# Swapping side chains on a minibinder for an SCP2 domain-containing protein

The target was a bacterial SCP2 domain-containing protein.

Target sequence: MSLDALAEAVRGRAAGGPALDARVKFDLGADGFIVLDGTGPAPAVSIGDAPADVTLTMKAETLRRMVDGSLSPTMAYMTGKIKANGSLSVGMKLAALLDD

Starting binder sequence: SEEERKRIALRLVTIALDEILKYFEGKDESEKPLDEEDVERMVAFSLELLKQFPDNPLFKEIAELMEDYLKKGDREKAREAFKKYRKKLKKAQ

The predicted pose of the binder on its target:
């Protein structure tokens, strides 16, 4: 799955749930950055390192599994596959959104 | 708020126990099931979360069992104890 496809999948999952009202940065290491901006009337994504309220560090494969439903974000967090820095409450809201 | 944090903690520990028990019983049918390292990380995560609520006697009991599992690795003892406390946690919700 390309980075662009992954970013669109993240946007699609966010669009199906309640407003996030925050920006979340996915730090995928060598695979790059995705920023989910949930502060507008609809969620938007961008590729690249931009400011955010919380940064979630993970492998691209971890994010891919979360968006395709083969890995629960809650389980990924609890098993140490995600490192969160920034607003913990925003990170937990996103995890709940992606789980359902 | 402190009440919201407690509710989230209760939910997360309940989820963790459900998944740990599936692993112990060989019932994890997910495409990429947990391995022993994942289970140990979940136990450690849950232990640290429960320690944030030292005045809750149920959480304290579960934390002691999880700490014991991390030290001794006795899967069958932990399975029995975790089944008991999973039921108690679901009643507390």
């Amino acid at each position: 799955m390309s980075l662009d496809a992954l970013a669109e999948a993240v946007r699609g999952r966010a669009a199906g749930g309640p407003a996030l009202d925050a920006r979340v940065k996915f730090d995928l290491g060598a695979d790059g950055f995705i920023v989910l901006d949930g502060t507008g009337p609809a969620p938007a994504v961008s590729i690249g390192d931009a400011p955010a309220d919380v940064t979630l560090t993970m492998k691209a494969e971890t994010l891919r599994r979360m968006v395709d439903g083969s890995l629960s974000p809650t389980m990924a967090y609890m098993t140490g596959k995600i490192k969160a820095n920034g607003s913990l409450s925003v990170g937990m809201k996103l995890a709940a959104l992606l789980d359902d | 708020s402190e009440e919201e944090r407690k509710r989230i903690a209760l939910r997360l520990v309940t989820i963790a126990l459900d998944e740990i028990l599936k692993y112990f019983e060989g019932k994890d049918e997910s495409e990429k099931p947990l391995d022993e390292e994942d289970v140990e990380r979940m136990v450690a995560f849950s232990l640290e979360l429960l320690k944030q609520f030292p005045d809750n006697p149920l959480f304290k009991e579960i934390a002691e069992l999880m700490e014991d599992y991390l030290k001794k690795g006795d899967r069958e003892k932990a399975r029995e104890a975790f089944k008991k406390y999973r039921k108690k946690l679901k009643k507390a919700q």

All structures here were computed models, and all binding outcomes were predictions drawn from them, not measurements.

## Glutamate 36 to aspartate, aspartate 38 to glutamine

With these two swaps in binder helix 2, the design came out behind the starting sequence in the prediction. One shortened an acidic side chain and the other removed a charge. Neither binder could be placed reliably on the target, so contacts offered no explanation. The starting design remained the reference, the best so far and the base for the next swap.

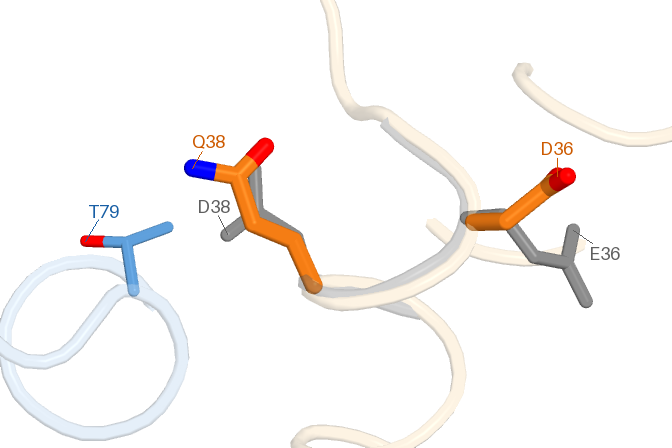
Aspartate 38 to glutamine and glutamate 36 to aspartate, with the old binder overlaid on the new pose: old side chains gray, new ones orange and target Thr79 blue. The close-ups each come from a single predicted structure, whose polar contacts are dashed; the description keeps to bonds found in a majority of the models.

## Glutamate 2 to tyrosine

Tyrosine at the start of binder helix 1 left the design about level with the reference by the score. The new ring found no lasting partner on the target, and the swap was dropped.

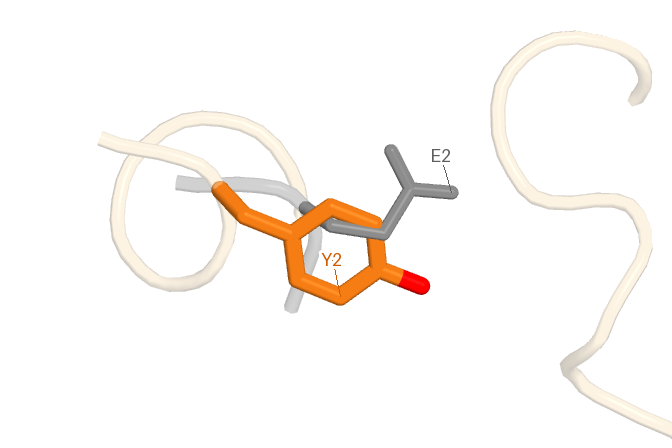
Glutamate 2 to tyrosine, with no target residue near enough to show.

## Leucine 12 to tyrosine

Putting tyrosine at position 12, in helix 1, made a better predicted binder. Where the leucine version had no dependable placement, binder Tyr12 rested against target Thr74, Met78 and Met92 and hydrogen-bonded to the Met92 backbone. Flexible methionines fit well around aromatic rings, and the hydroxyl may have helped fix the ring's orientation. This design became the reference.

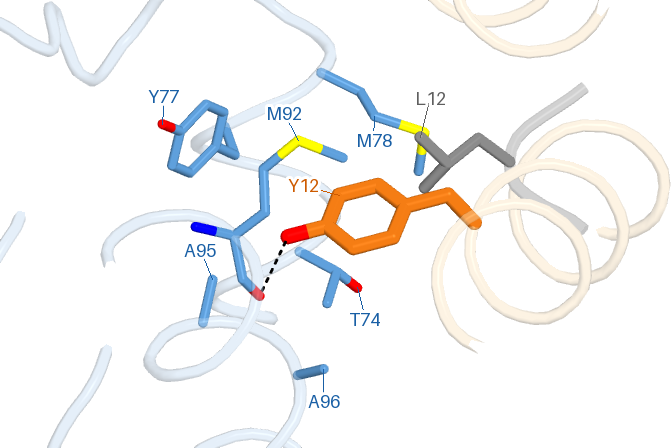
Leucine 12 to tyrosine, with target Thr74, Tyr77, Met78 and Met92.

## Isoleucine 15 to phenylalanine, glutamate 80 to lysine

This pair, in binder helices 1 and 4, came out ahead in the prediction. Ile15 had touched target Thr74, Met75 and Met78, while Phe15 kept only the first two. Binder position 80 made no consistent contact with either side chain.

A good fit between the ring and target Met75 was one possible reason, but the swaps were never separated, so neither could take the credit. Both were carried forward.

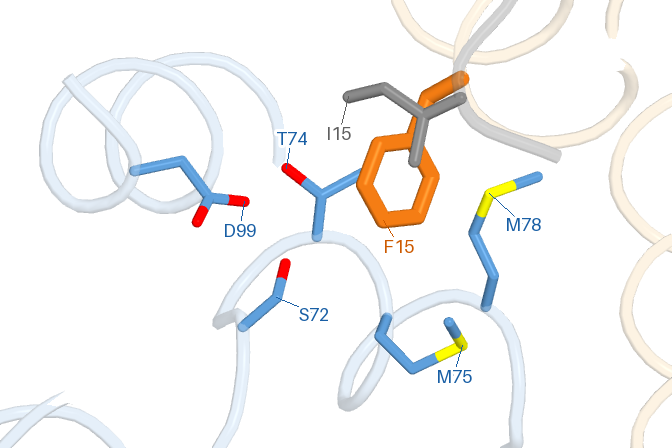
Isoleucine 15 to phenylalanine, beside target Thr74, Met75 and Met78.

## Tyrosine 12 to leucine, tyrosine 23 to valine, arginine 41 to asparagine

Together, these swaps in helices 1 and 2 gave a far poorer predicted binder. Binder Leu12 reached only target Met78, giving up Thr74, Met92 and the backbone hydrogen bond. Binder Asn41 kept arginine's contacts with target Thr79, and position 23 stayed out of the interface.

A new salt bridge from binder Asp38 to target Lys81 did not rescue the design. Losing Tyr12 looked the likeliest cause, and the reference stood.

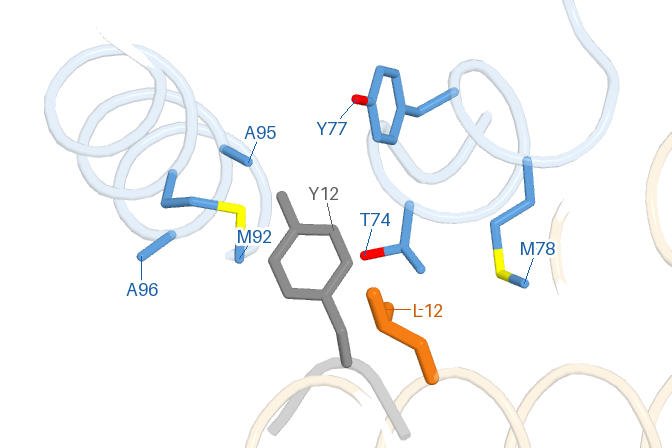
Tyrosine 12 to leucine, among target Thr74, Met78, Met92 and Ala96.

## Alanine 9 to valine, tyrosine 12 to leucine

The design with Val9 and Leu12 in helix 1 was far inferior by the score. Binder position 9 made no stable contact before or after. Leu12 lay against target Tyr77, Met78 and Met92 but lacked tyrosine's hydrogen bond. Binder Glu4 also lost its salt bridge to target Lys93, and binder Arg11 let go of target Ala96, suggesting a looser hold along the helix. Neither swap was kept.

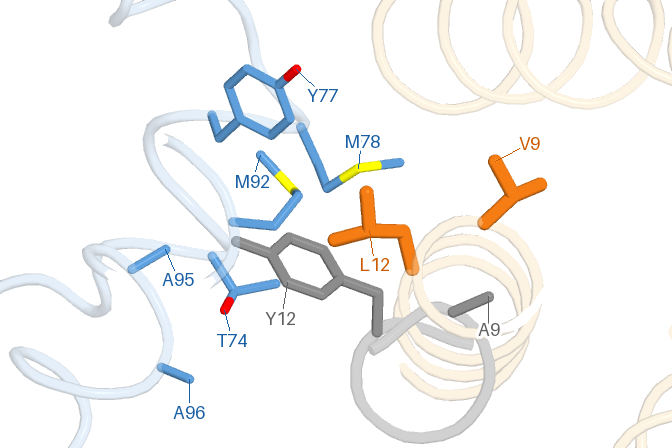
Tyrosine 12 to leucine and alanine 9 to valine, with target Tyr77, Met78, Met92 and Ala96.

## Lysine 32 to tyrosine, aspartate 38 to asparagine

Changing these loop and helix 2 residues put the design far behind in the prediction. Binder Lys32 had sat near the similarly charged target Arg65, and binder Asp38 had leaned on target Thr79. Removing a repulsion would ordinarily help, yet this binder no longer settled into a reliable position. The contacts did not reveal why, and the reference was unchanged.

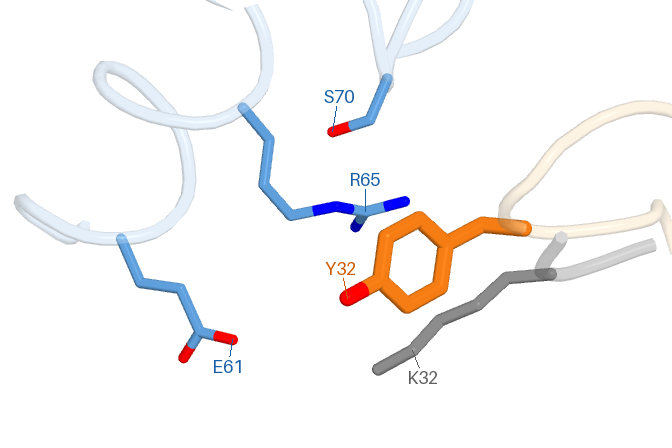
Lysine 32 to tyrosine, overlaid on the earlier design's pose, with target Glu61, Arg65 and Ser70.

## Tyrosine 12 to leucine

On its own, leucine at position 12 made a much poorer predicted binder. It still touched target Met78 and Met92 but lost Thr74 and the hydrogen bond to the Met92 backbone. Polar links from binder Glu4 and Arg11 to target Lys93, Ala96 and Asp100 disappeared too.

This single swap showed how much the reference depended on Tyr12, and it could account for the two earlier setbacks that included it. Tyrosine stayed.

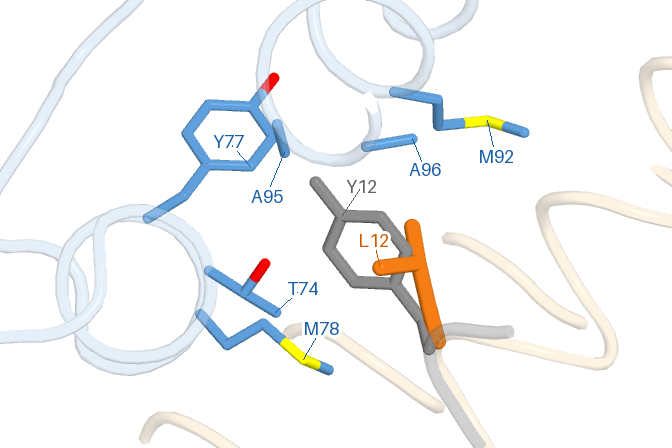
Tyrosine 12 to leucine, facing target Thr74, Met78, Met92 and Ala96.

## Arginine 5 to aspartate, tyrosine 12 to leucine, phenylalanine 45 to lysine

This combination across helices 1 and 2 was superior to the reference by the score. Binder Leu12 lacked tyrosine's hydrogen bond but nestled against target Tyr77, Met78 and Met92. Binder Lys45 kept phenylalanine's contacts with target Tyr77 and Met78 while giving up Met92. Binder Asp5 grazed target Leu88, where arginine had made no lasting contact.

Nearby, binder Ile8 gained target Leu88 and Ser89, and binder Phe15 gained target Met78. Perhaps replacing the rigid ring at 45 with a flexible chain let helix 1 settle in a way that suited leucine, although Asp5 could also have contributed. All three swaps entered the reference.

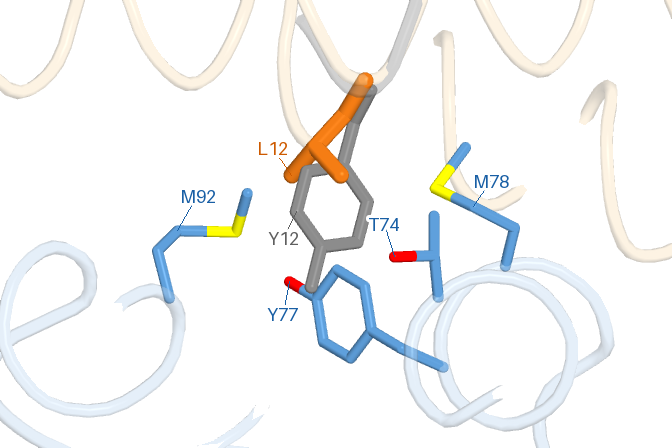
Tyrosine 12 to leucine, with the old binder overlaid on the new pose beside target Thr74, Tyr77, Met78 and Met92.

## Leucine 12 to glutamine, glutamate 19 to tryptophan

With Gln12 and Trp19 in helix 1, the binder fell far behind in the prediction. Gln12 kept target Met78 and Met92 but lost Tyr77, while Trp19 touched target Met75 just as glutamate had. Burying a polar amide among methionines was a plausible cost, though the bulky tryptophan could not be cleared. Both swaps were discarded.

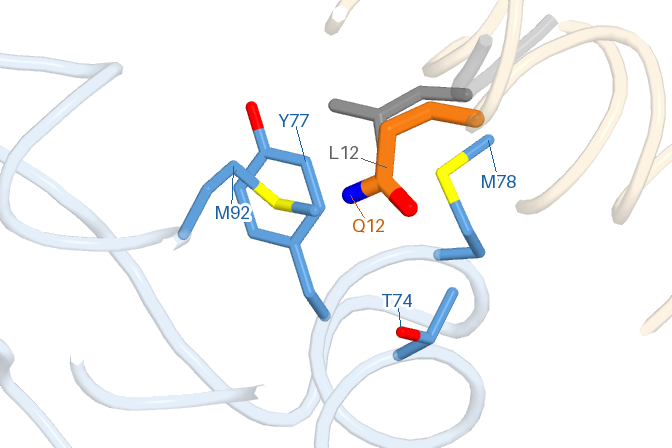
Leucine 12 to glutamine, with target Thr74, Tyr77, Met78 and Met92.

## Glutamate 19 to alanine

Trimming binder position 19 to alanine made little difference to the prediction. Glutamate had rested on target Met75, which alanine only brushed, so that contact apparently mattered little. The reference kept Glu19.

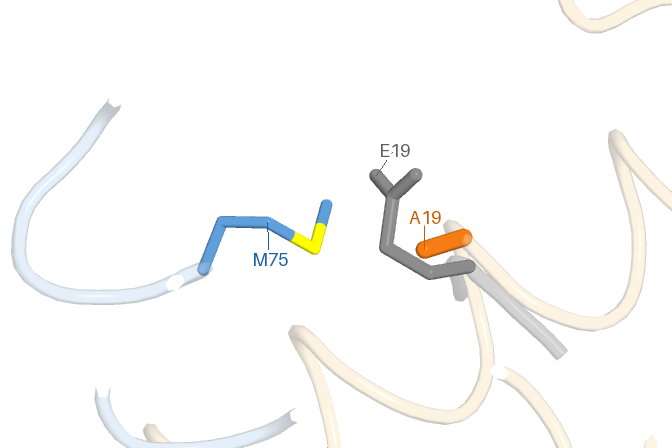
Glutamate 19 to alanine, next to target Met75.

## Glutamate 19 to alanine, lysine 45 to phenylalanine

Pairing Ala19 with Phe45 produced a far poorer predicted binder. Ala19 again skimmed target Met75, and Phe45 met target Tyr77 and Met78 as lysine had. Despite some new contacts elsewhere, binder Ile8 lost target Leu88 and Ser89, and binder Leu12 lost target Tyr77.

Since Ala19 alone had been neutral, suspicion fell on Phe45. Its ring had been compatible with Tyr12 but seemed to hinder the seating of helix 1 alongside Leu12. The reference held.

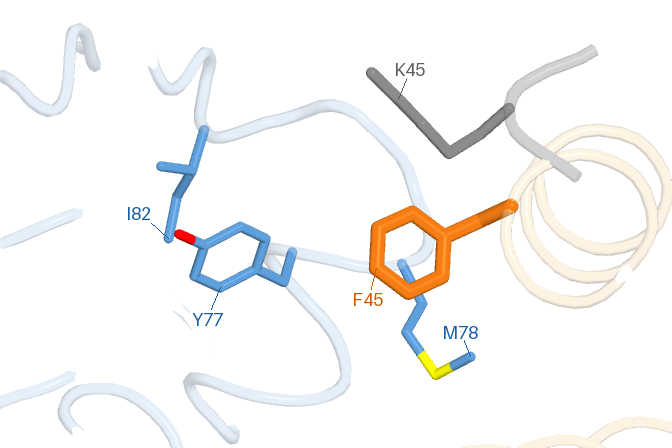
Lysine 45 to phenylalanine, with target Tyr77, Met78 and Ile82.

## Arginine 41 to serine

Serine at binder position 41, in helix 2, was inferior by the score. Both residues touched target Thr79, so no lost partner explained the drop. Arginine's longer side chain may simply have covered more surface, and it was retained.

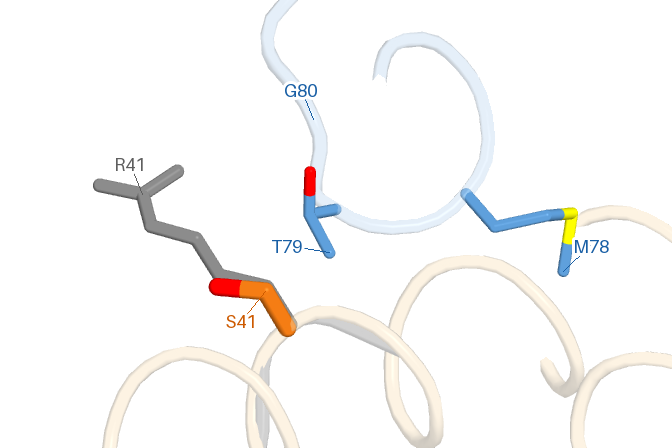
Arginine 41 to serine, near target Met78, Thr79 and Gly80.

## Alanine 9 to valine, arginine 11 to alanine, threonine 14 to isoleucine

These three swaps in binder helix 1 brought the design out ahead in the prediction. Val9 gained a faint touch on target Leu88, Ala11 gave up arginine's faint touch on target Met92, and position 14 had no regular partner either way.

Such small changes did not explain the gain. The more hydrophobic side chains might have altered the binder's own packing, but no single swap could be credited. The design became the reference.

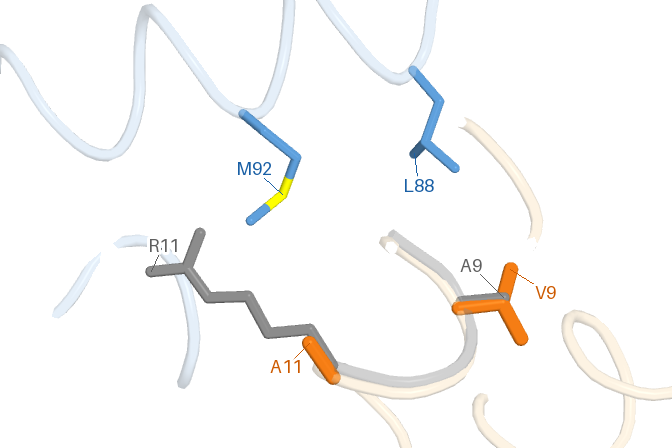
Alanine 9 to valine and arginine 11 to alanine, with target Leu88 and Met92.

## Leucine 12 to isoleucine, phenylalanine 15 to serine, lysine 45 to methionine

The binder carrying Ile12, Ser15 and Met45 came out far behind in the prediction. Ile12 lost target Tyr77, and Ser15 only grazed target Thr74, where phenylalanine had covered Thr74, Met75 and Met78. Met45 kept lysine's partners. Elsewhere, binder Glu4 and Leu49 parted from target Ser89 and Met78, respectively. Thinner hydrophobic packing along helix 1 was the probable cause, and none of the swaps was kept.

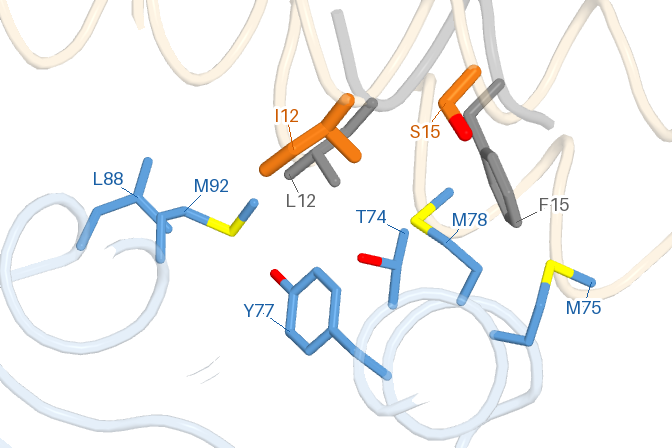
Leucine 12 to isoleucine and phenylalanine 15 to serine, with target Thr74, Met75, Tyr77, Met78 and Met92.

## Lysine 45 to methionine

Methionine alone at binder position 45 roughly tied with the reference by the score. Like lysine, it lay against target Tyr77 and Met78, suggesting that a long, flexible chain mattered more here than a positive charge. The result also pointed to positions 12 and 15 as the source of the previous loss. Lys45 stayed.

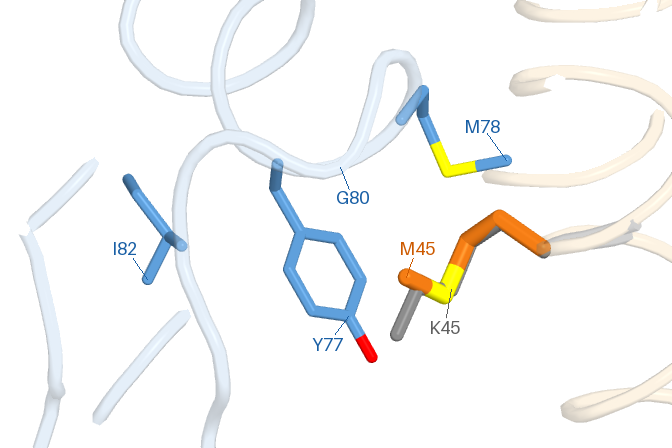
Lysine 45 to methionine, beside target Tyr77, Met78, Gly80 and Ile82.

## Glutamate 19 to tyrosine

With tyrosine at position 19, the design was about as good a predicted binder as the reference. The ring took over glutamate's contact with target Met75, while binder Met42 lost its backbone hydrogen bond to target Met78. Extra bulk here seemed to offer no net benefit, and the swap was set aside.

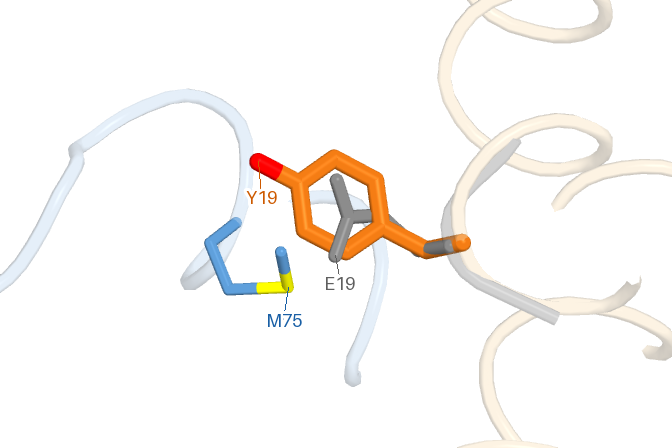
Glutamate 19 to tyrosine, alongside target Met75.

## Leucine 12 to glutamate, phenylalanine 15 to arginine, glutamate 19 to glutamine

This set of helix 1 swaps was far inferior by the score. The original binder residues had together covered target Thr74, Met75, Tyr77, Met78 and Met92, whereas the new binder could not be placed with any certainty. Charged groups are costly to pull out of water, so Glu12 and Arg15 probably suited this greasy patch poorly. The reference was retained.

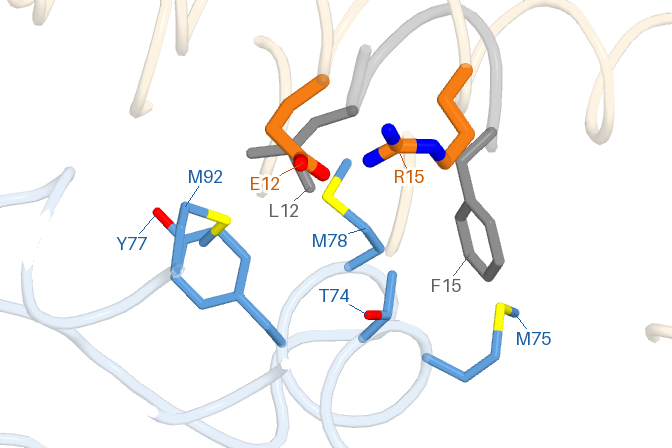
Leucine 12 to glutamate and phenylalanine 15 to arginine, with target Thr74, Met75, Tyr77, Met78 and Met92.

## The final design and what the predictions favored

The best design overall carried arginine 5 to aspartate, alanine 9 to valine, arginine 11 to alanine, threonine 14 to isoleucine, isoleucine 15 to phenylalanine, phenylalanine 45 to lysine and glutamate 80 to lysine. It was a far better predicted binder than the start, with a confidently modeled interface.

Final binder sequence: SEEEDKRIVLALVIFALDEILKYFEGKDESEKPLDEEDVERMVAKSLELLKQFPDNPLFKEIAELMEDYLKKGDREKARKAFKKYRKKLKKAQ

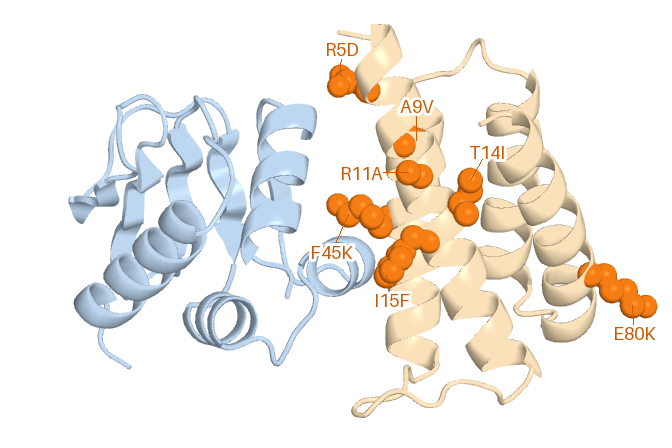
The whole final complex, with the target pale blue, the binder pale orange and side chains that differ from the start as orange spheres.

The predictions favored hydrophobic cover for the target's methionine-rich patch of Met75, Tyr77, Met78 and Met92. Binder helix 1 supplied Ile8, Leu12 and Phe15, the loop added Leu34, and helix 2 contributed Met42, Lys45 and Leu49. Hydrogen bonds joined binder Glu4 to target Ser89, and the backbone of binder Met42 to that of target Met78.

Binder positions 12 and 45 appeared best chosen together. With phenylalanine at 45, the predictions strongly preferred tyrosine at 12, while leucine did well in designs with Asp5 and a flexible lysine or methionine at 45. They also favored a large hydrophobic residue at 15 and arginine over serine at 41, whereas position 19 accepted glutamate, alanine or tyrosine. The designs to avoid, by these predictions, were those that paired Leu12 with Phe45 or traded the hydrophobic side chains at 12 and 15 for smaller polar ones or charged ones.